An aspartate on a loop of the target sat at the centre of the site, where a serine, an arginine and a tryptophan of the starting nanobody met it. The target was the C-terminal zinc-finger domain of DNA topoisomerase I from Vibrionaceae. All structures and binding changes here were computed, and none was measured in the lab.

Target: MFIGCESYPECHYIAHMDEEQPQKQIACPACSKGNLVERKSRYGKVFHACDSYPKCDFALNTEPVEGECQECGFKLLTKKKSGLVCADRKCQAVQK

Starting nanobody: QVQLVESGGGLVQPGGSLRLSCVASGFTVSYSDINWFRQAPGKEREFVAGVYGRRGRIYYADSVKGRFTVSRDDAKNTVYLQMNSLKPEDTGVYYCKREGVIPEWNLWGQGTQVTVSS

Structure prediction before any mutation:
Amino acid sequence: MFIGCESYPECHYIAHMDEEQPQKQIACPACSKGNLVERKSRYGKVFHACDSYPKCDFALNTEPVEGECQECGFKLLTKKKSGLVCADRKCQAVQK
Amino acid sequence: QVQLVESGGGLVQPGGSLRLSCVASGFTVSYSDINWFRQAPGKEREFVAGVYGRRGRIYYADSVKGRFTVSRDDAKNTVYLQMNSLKPEDTGVYYCKREGVIPEWNLWGQGTQVTVSS
């Protein structure tokens, strides 16, 4: 099941099967009322943001992971090249 | 719509004090990372102090540590910068900024002028 977009000056084809991604509900650690959703910047960069934006502007550039930081107790972790890390920008402690 | 509005700037003698306010509208300031920056004529904008996130972590530039105090009043959705022992080199336009994870989420106030002169 695939359809090419050869006929159009710009392709807005979105029926590709890979757009079905798992929906994981991760609570926003800032407001606790919203959930993190995947978004794209106008430059195409993928980031994750609270769905209560603009009222809550919590966001991060890296994959969110449920968990609590061992150092500071912040209720979100994130994957970085260095490993699993506290998602609080001012902590960033590596988790074990 | 979201905005930040600074106030409290003015002319003060060396050794004097001023308190700046940064009032936020359209978003909850305690969920955000808020910085104070300043810009002197002919110089680049420089970090002064900040208060970050729900935990309210506070950071200062070395040049102001011990003289300036940042605070936040969540009920008024406002960040303050108390500036004591002011020096002529503290002169400049003071801005508050909400730090965005992407550039289009950066939010700047209009600035408030602080002049320290005899």

Numbering runs sequentially along each chain. Edited residues belong to the binder, and the residues they touch belong to the target. Each mutant was built on and compared with the current lead, initially the starting design.

The first mutant combined Phe27Leu and Ser32Gln in CDR1, where Phe27 lay against Lys55 and Ser32 hydrogen-bonded to the central aspartate, Asp57. The model suggested that the pair left affinity far lower than before. No reliable pose emerged. Glutamine may have been too long for the serine's place, though the lost ring could also have mattered.

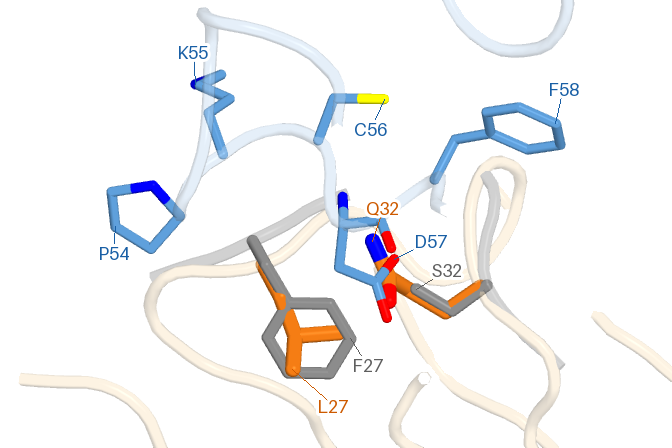
Phe27Leu and Ser32Gln overlaid on the lead's pose near target Lys55 and Asp57, with old side chains gray, new ones orange and target residues blue. Only one of the repeated predictions is pictured each time, with dashes for its possible hydrogen bonds; only those that persist from model to model count as bonds in the text.

Tyr31Asn came with Arg55Glu. Tyr31 in CDR1 covered Ala30, Cys31 and Cys56, while Arg55 in CDR2 hydrogen-bonded to the backbone of Cys72 and Gly73. Once these edits were introduced, the predicted interaction weakened. Asn31 retained only Ala30, Glu55 merely grazed Cys72, and the binder shifted, losing its salt bridge to target Asp88. Glutamate cannot donate hydrogen bonds to carbonyls as arginine does, which may explain part of the loss.

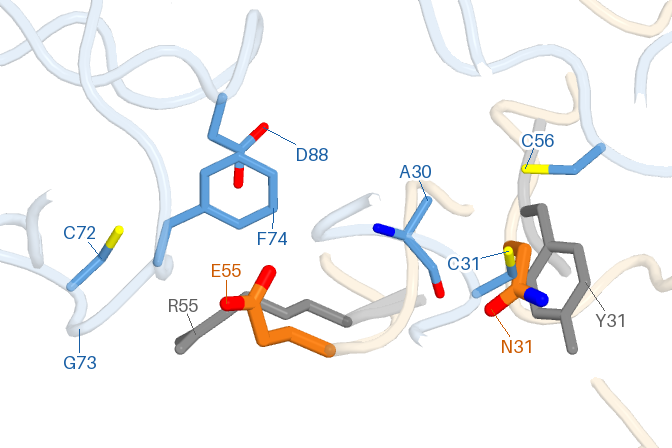
Tyr31Asn and Arg55Glu with target Ala30, Cys31, Cys56, Cys72 and Gly73.

Phe27Tyr added a hydroxyl beside Lys55, and Trp105Tyr shrank the CDR3 ring that touched Phe47, Ala49, Tyr53, Asp57 and Ala59. The sequence containing both was predicted to bind far more loosely, and could not be placed with confidence. Tyrosine may have been too small to span that largely nonpolar patch.

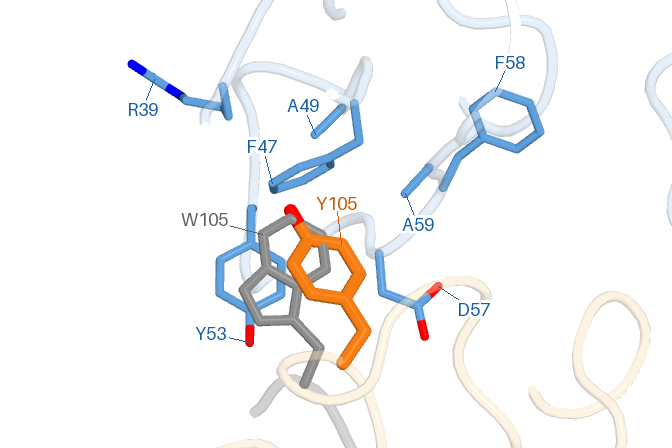
Trp105Tyr with target Phe47, Ala49, Tyr53, Asp57 and Ala59.

Tyr52Leu and Arg57Lys altered CDR2, where Tyr52 rested on Lys90 and Arg57 formed the salt bridge with Asp88. With this pair, modelled binding suffered badly, and the pose was uncertain. Hydrophobicity and charge had been conserved, so the flat shape of the ring or of arginine's guanidinium group may have counted.

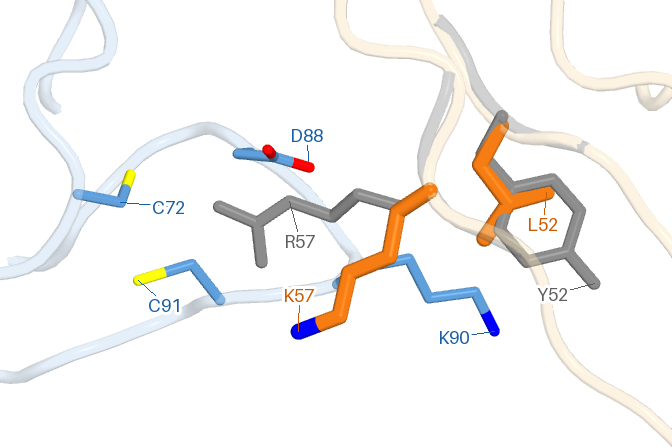
Tyr52Leu and Arg57Lys overlaid on the lead's pose near target Asp88 and Lys90.

Ser32Lys alone replaced the hydroxyl bonded to Asp57 with a long, positive side chain. In this variant, the computed interaction was greatly weakened, and no dependable pose was found. A charge complementary to the aspartate did not suffice, probably because the position had room only for something small.

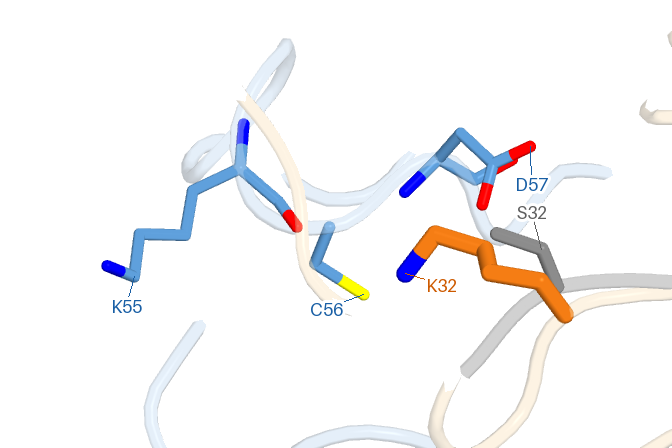
Ser32Lys overlaid on the lead's pose near target Lys55, Cys56 and Asp57.

Arg55Gly, also alone, removed the side chain that reached the backbone of Cys72 and Gly73. With the binder carrying it, expected affinity fell. Gly55 had no lasting contact with the target. Together with the earlier glutamate, this suggested that arginine's reach and hydrogen bonds were useful here.

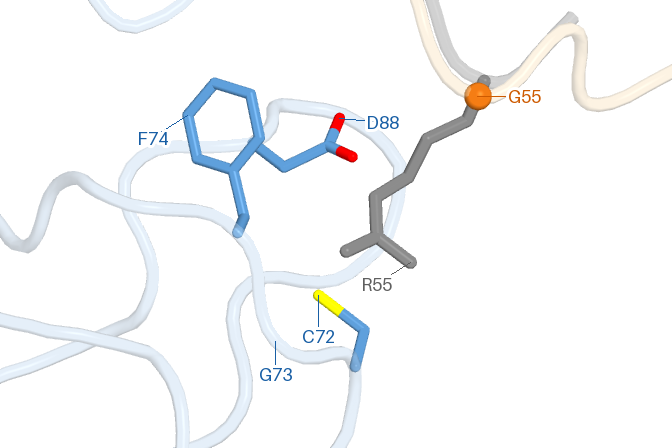
Arg55Gly with target Cys72, Gly73 and Phe74.

Phe27Tyr returned beside Lys55, now with Arg98Leu in CDR3, where Arg98 packed against Asp57 and formed a salt bridge with it. The model suggested that these edits lowered affinity, and it offered no trustworthy pose. Leucine could not pair with the aspartate, a plausible cause, although the hydroxyl's effect was not separated out.

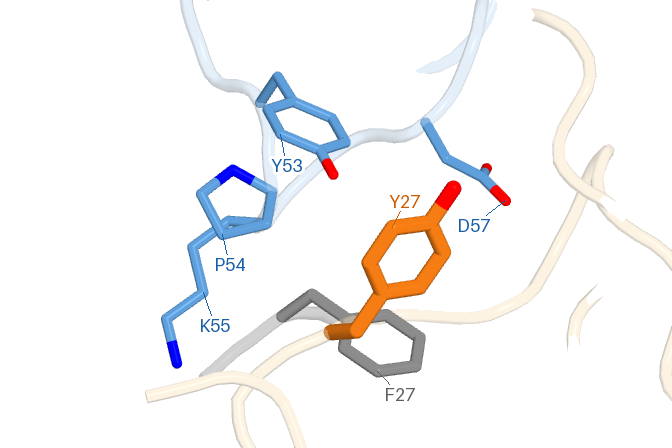
Phe27Tyr with target Pro54, Lys55 and Asp57.

Tyr31Asp put a charge in place of the ring over Ala30, Cys31 and Cys56, while Ile102Leu moved the branch of a CDR3 side chain touching Ser41 and Phe47. Once both were introduced, the predicted interaction weakened sharply and the pose became unreliable. A short carboxylate seemed a poor match for alanine and cysteines, but the leucine may have contributed.

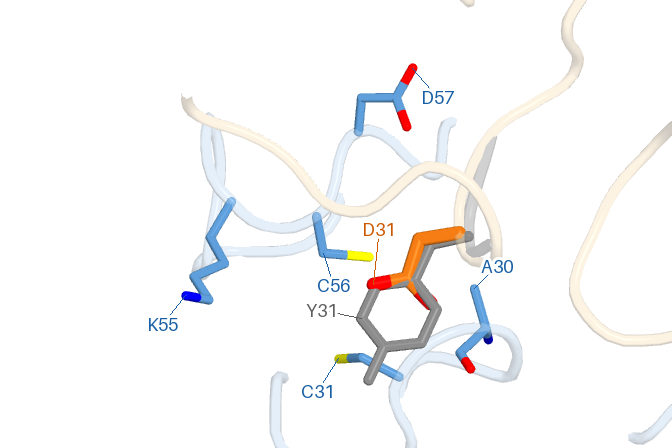
Tyr31Asp overlaid on the lead's pose near target Ala30, Cys31 and Cys56.

Ser32His changed the partner of Asp57 again, alongside Arg54Lys in CDR2. Arg54 lay on Ala30 and hydrogen-bonded to its backbone and to the target's own Ser32. The resulting sequence was predicted to bind much more loosely, with no settled pose. Like glutamine and lysine, histidine is bulkier than serine, which fitted the idea of crowding at binder position 32.

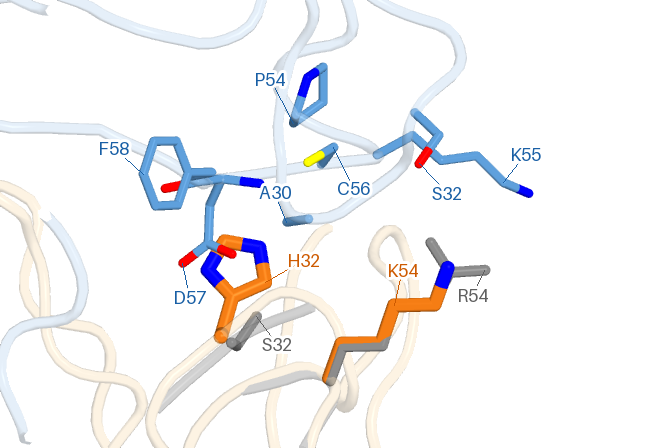
Ser32His and Arg54Lys overlaid on the lead's pose near target Ala30, Ser32 and Asp57.

Thr28Ile was paired with Tyr59Asp. Thr28 in CDR1 made a backbone-to-backbone hydrogen bond with Lys55, and Tyr59 in CDR2 leaned on Lys90. With these edits, predicted binding improved, and the mutant became the current lead. Ile28 kept the backbone bond, while Asp59 made no steady contact. Binder Arg57 now packed on Lys90, and Arg54 let go of target Ser32. The new negative charge may have suited the nearby lysine, but neither edit could be credited individually.

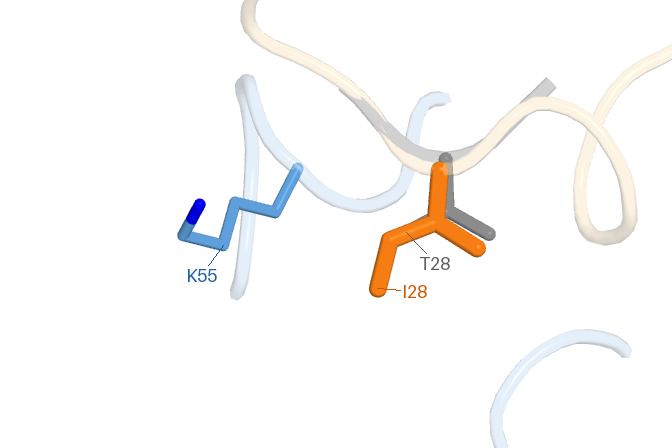
Thr28Ile with target Lys55.

Gly26Arg and Glu104Arg each introduced an arginine. Gly26 in CDR1 only brushed Pro54 and Lys55, whereas Glu104 in CDR3 formed a salt bridge with Arg42 in the current lead. In this variant, the modelled interaction was weakened. Arg26 still hardly touched the target, and Arg104 sat close to Arg42, so attraction had probably turned into repulsion.

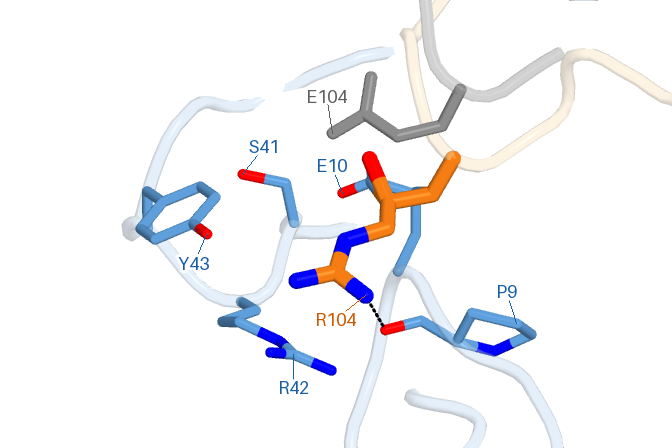
Glu104Arg with target Ser41, Arg42 and Tyr43.

Arg98Lys kept a positive charge at the salt bridge to Asp57, and Ile102Ala trimmed the side chain on Phe47. When the binder carried both, its expected affinity fell steeply. Yet the salt bridge and the Phe47 contact survived. Binder Glu99 lost a backbone hydrogen bond to target Arg89, but other contacts appeared, so the contacts did not readily explain so large a drop.

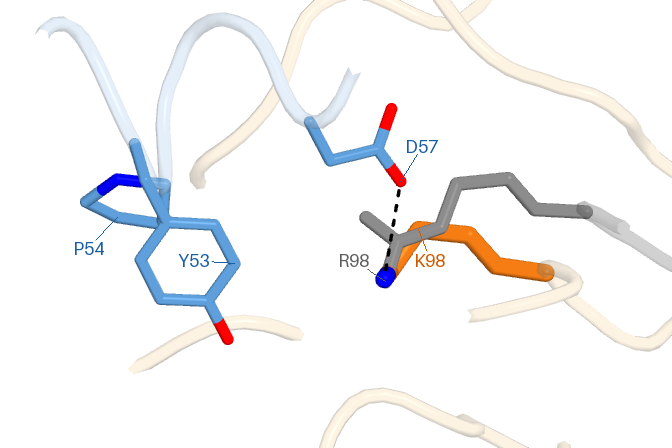
Arg98Lys with target Tyr53, Pro54 and Asp57.

Arg57Pro and Arg98Met removed two arginines, the former now lying on Lys90 and bonded to its backbone, the latter paired with Asp57. The model suggested that this left affinity far lower, without a credible pose. Neither replacement could supply those polar bonds, and proline may also have distorted CDR2.

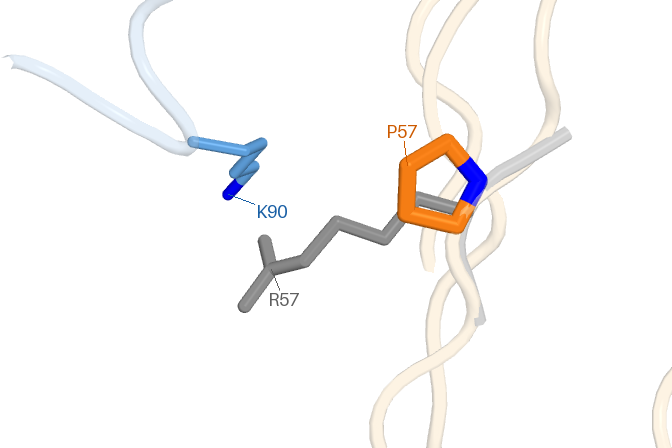
Arg57Pro overlaid on the lead's pose near target Lys90.

Asp33Tyr and Tyr52Glu traded the places of an acid and a ring. Asp33 in CDR1 formed a salt bridge with Arg89, and Tyr52 rested on Lys90. Once the edits were introduced, the computed interaction weakened. Tyr33 hydrogen-bonded to Asp88 and the Arg89 backbone and packed on Arg89 and Lys90. Glu52 still touched Lys90 but came close to Asp88. That repulsion and the lost salt bridge apparently outweighed the added contacts.

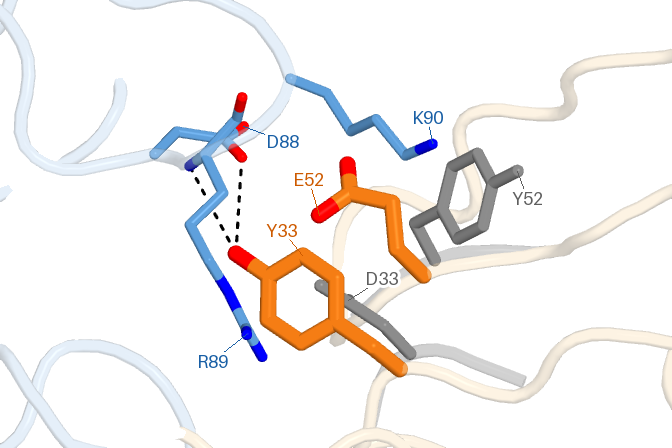
Asp33Tyr and Tyr52Glu with target Asp88, Arg89 and Lys90.

Arg54Ile replaced the residue hydrogen-bonded to the Ala30 backbone, and Pro103Glu changed a CDR3 position with no regular target contact. The sequence containing them was predicted to bind more tightly and became the current lead. Ile54 packed on Ala30, Glu103 stayed clear of the target, and binder Val101 reached Phe47, although backbone hydrogen bonds to target Arg89 and Lys90 were lost. Nonpolar packing may have suited the alanine, or the glutamate may have acted through charge or loop shape.

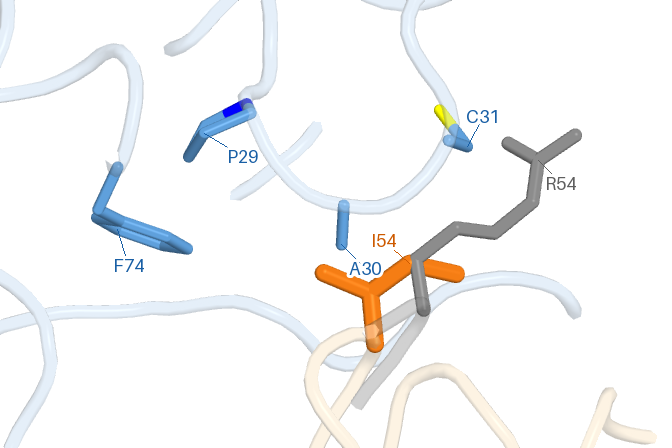
Arg54Ile with target Pro29, Ala30 and Cys31.

Tyr31Ser and Arg98Gly cut back the ring over Ala30, Cys31 and Cys56 and the arginine paired with Asp57. With this combination, predicted binding suffered heavily, and no convincing pose remained. Both a packing surface and a salt bridge had been removed, and either could have been responsible.

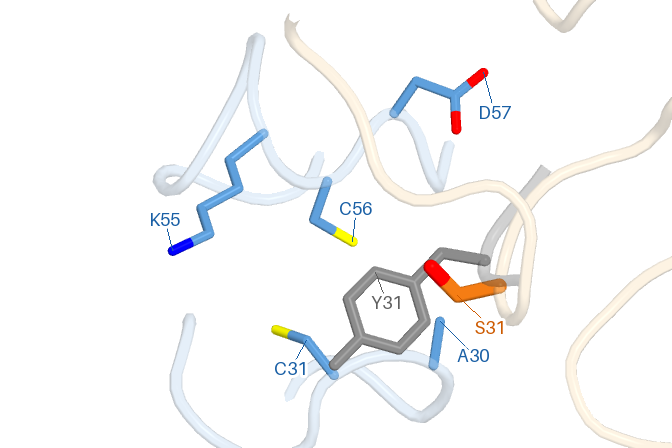
Tyr31Ser overlaid on the lead's pose near target Ala30, Cys31 and Cys56.

Ile102Pro alone changed the CDR3 residue touching Ser41 and Phe47. In this variant, the modelled interaction was strengthened, and the edit was kept. Pro102 still packed on Phe47, binder Glu104 picked up Ser41, and Val101 left Phe47. Proline may have held the loop in a favorable shape, a constraint that leucine and alanine would not have provided.

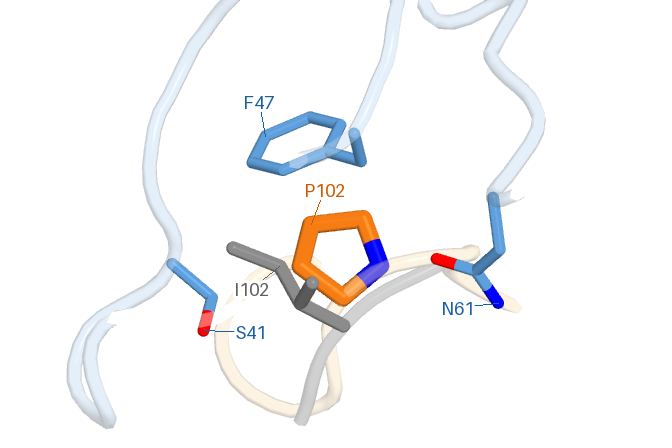
Ile102Pro with target Ser41 and Phe47.

That mutant was the best overall, carrying Thr28Ile, Arg54Ile, Tyr59Asp, Ile102Pro and Pro103Glu. It was predicted to bind far better than the starting design, with a confidently modelled interface.

Final nanobody: QVQLVESGGGLVQPGGSLRLSCVASGFIVSYSDINWFRQAPGKEREFVAGVYGIRGRIDYADSVKGRFTVSRDDAKNTVYLQMNSLKPEDTGVYYCKREGVPEEWNLWGQGTQVTVSS

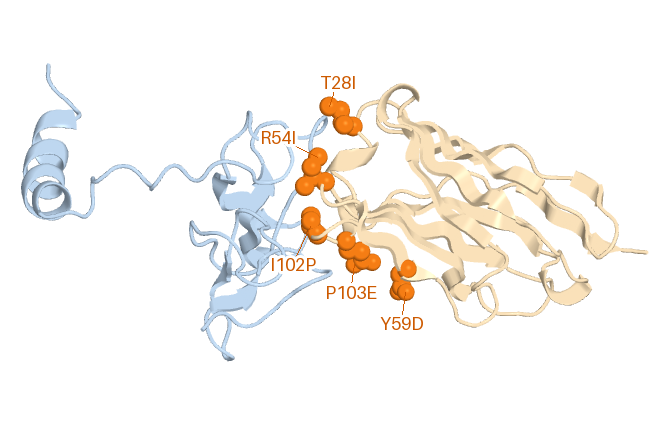
The final complex, with the target pale blue, the binder pale orange and side chains that differ from the start as orange spheres.

The predictions favored a small serine at binder position 32 and an arginine at 98, both directed at target Asp57. Around them, they favored aromatic rings: Phe27 on Lys55, Tyr31 over Ala30 and the cysteines, Tyr52 on Lys90, and Trp105 across Phe47, Ala49 and Tyr53. The preferred polar pairs were binder Asp33 with target Arg89, Arg57 with Asp88, Glu104 with Arg42, and Arg55 with the Cys72 backbone. Compact nonpolar residues suited Ala30 and Phe47, reached by binder Ile54 and Pro102.

The predictions argued against bulk at binder position 32, smaller residues in place of the rings, loss of Arg55 or Arg98, and like charges beside target Arg42 or Asp88. Only the preferences for binder Ser32, Arg55 and Pro102 rested on single edits, so the others were less certain.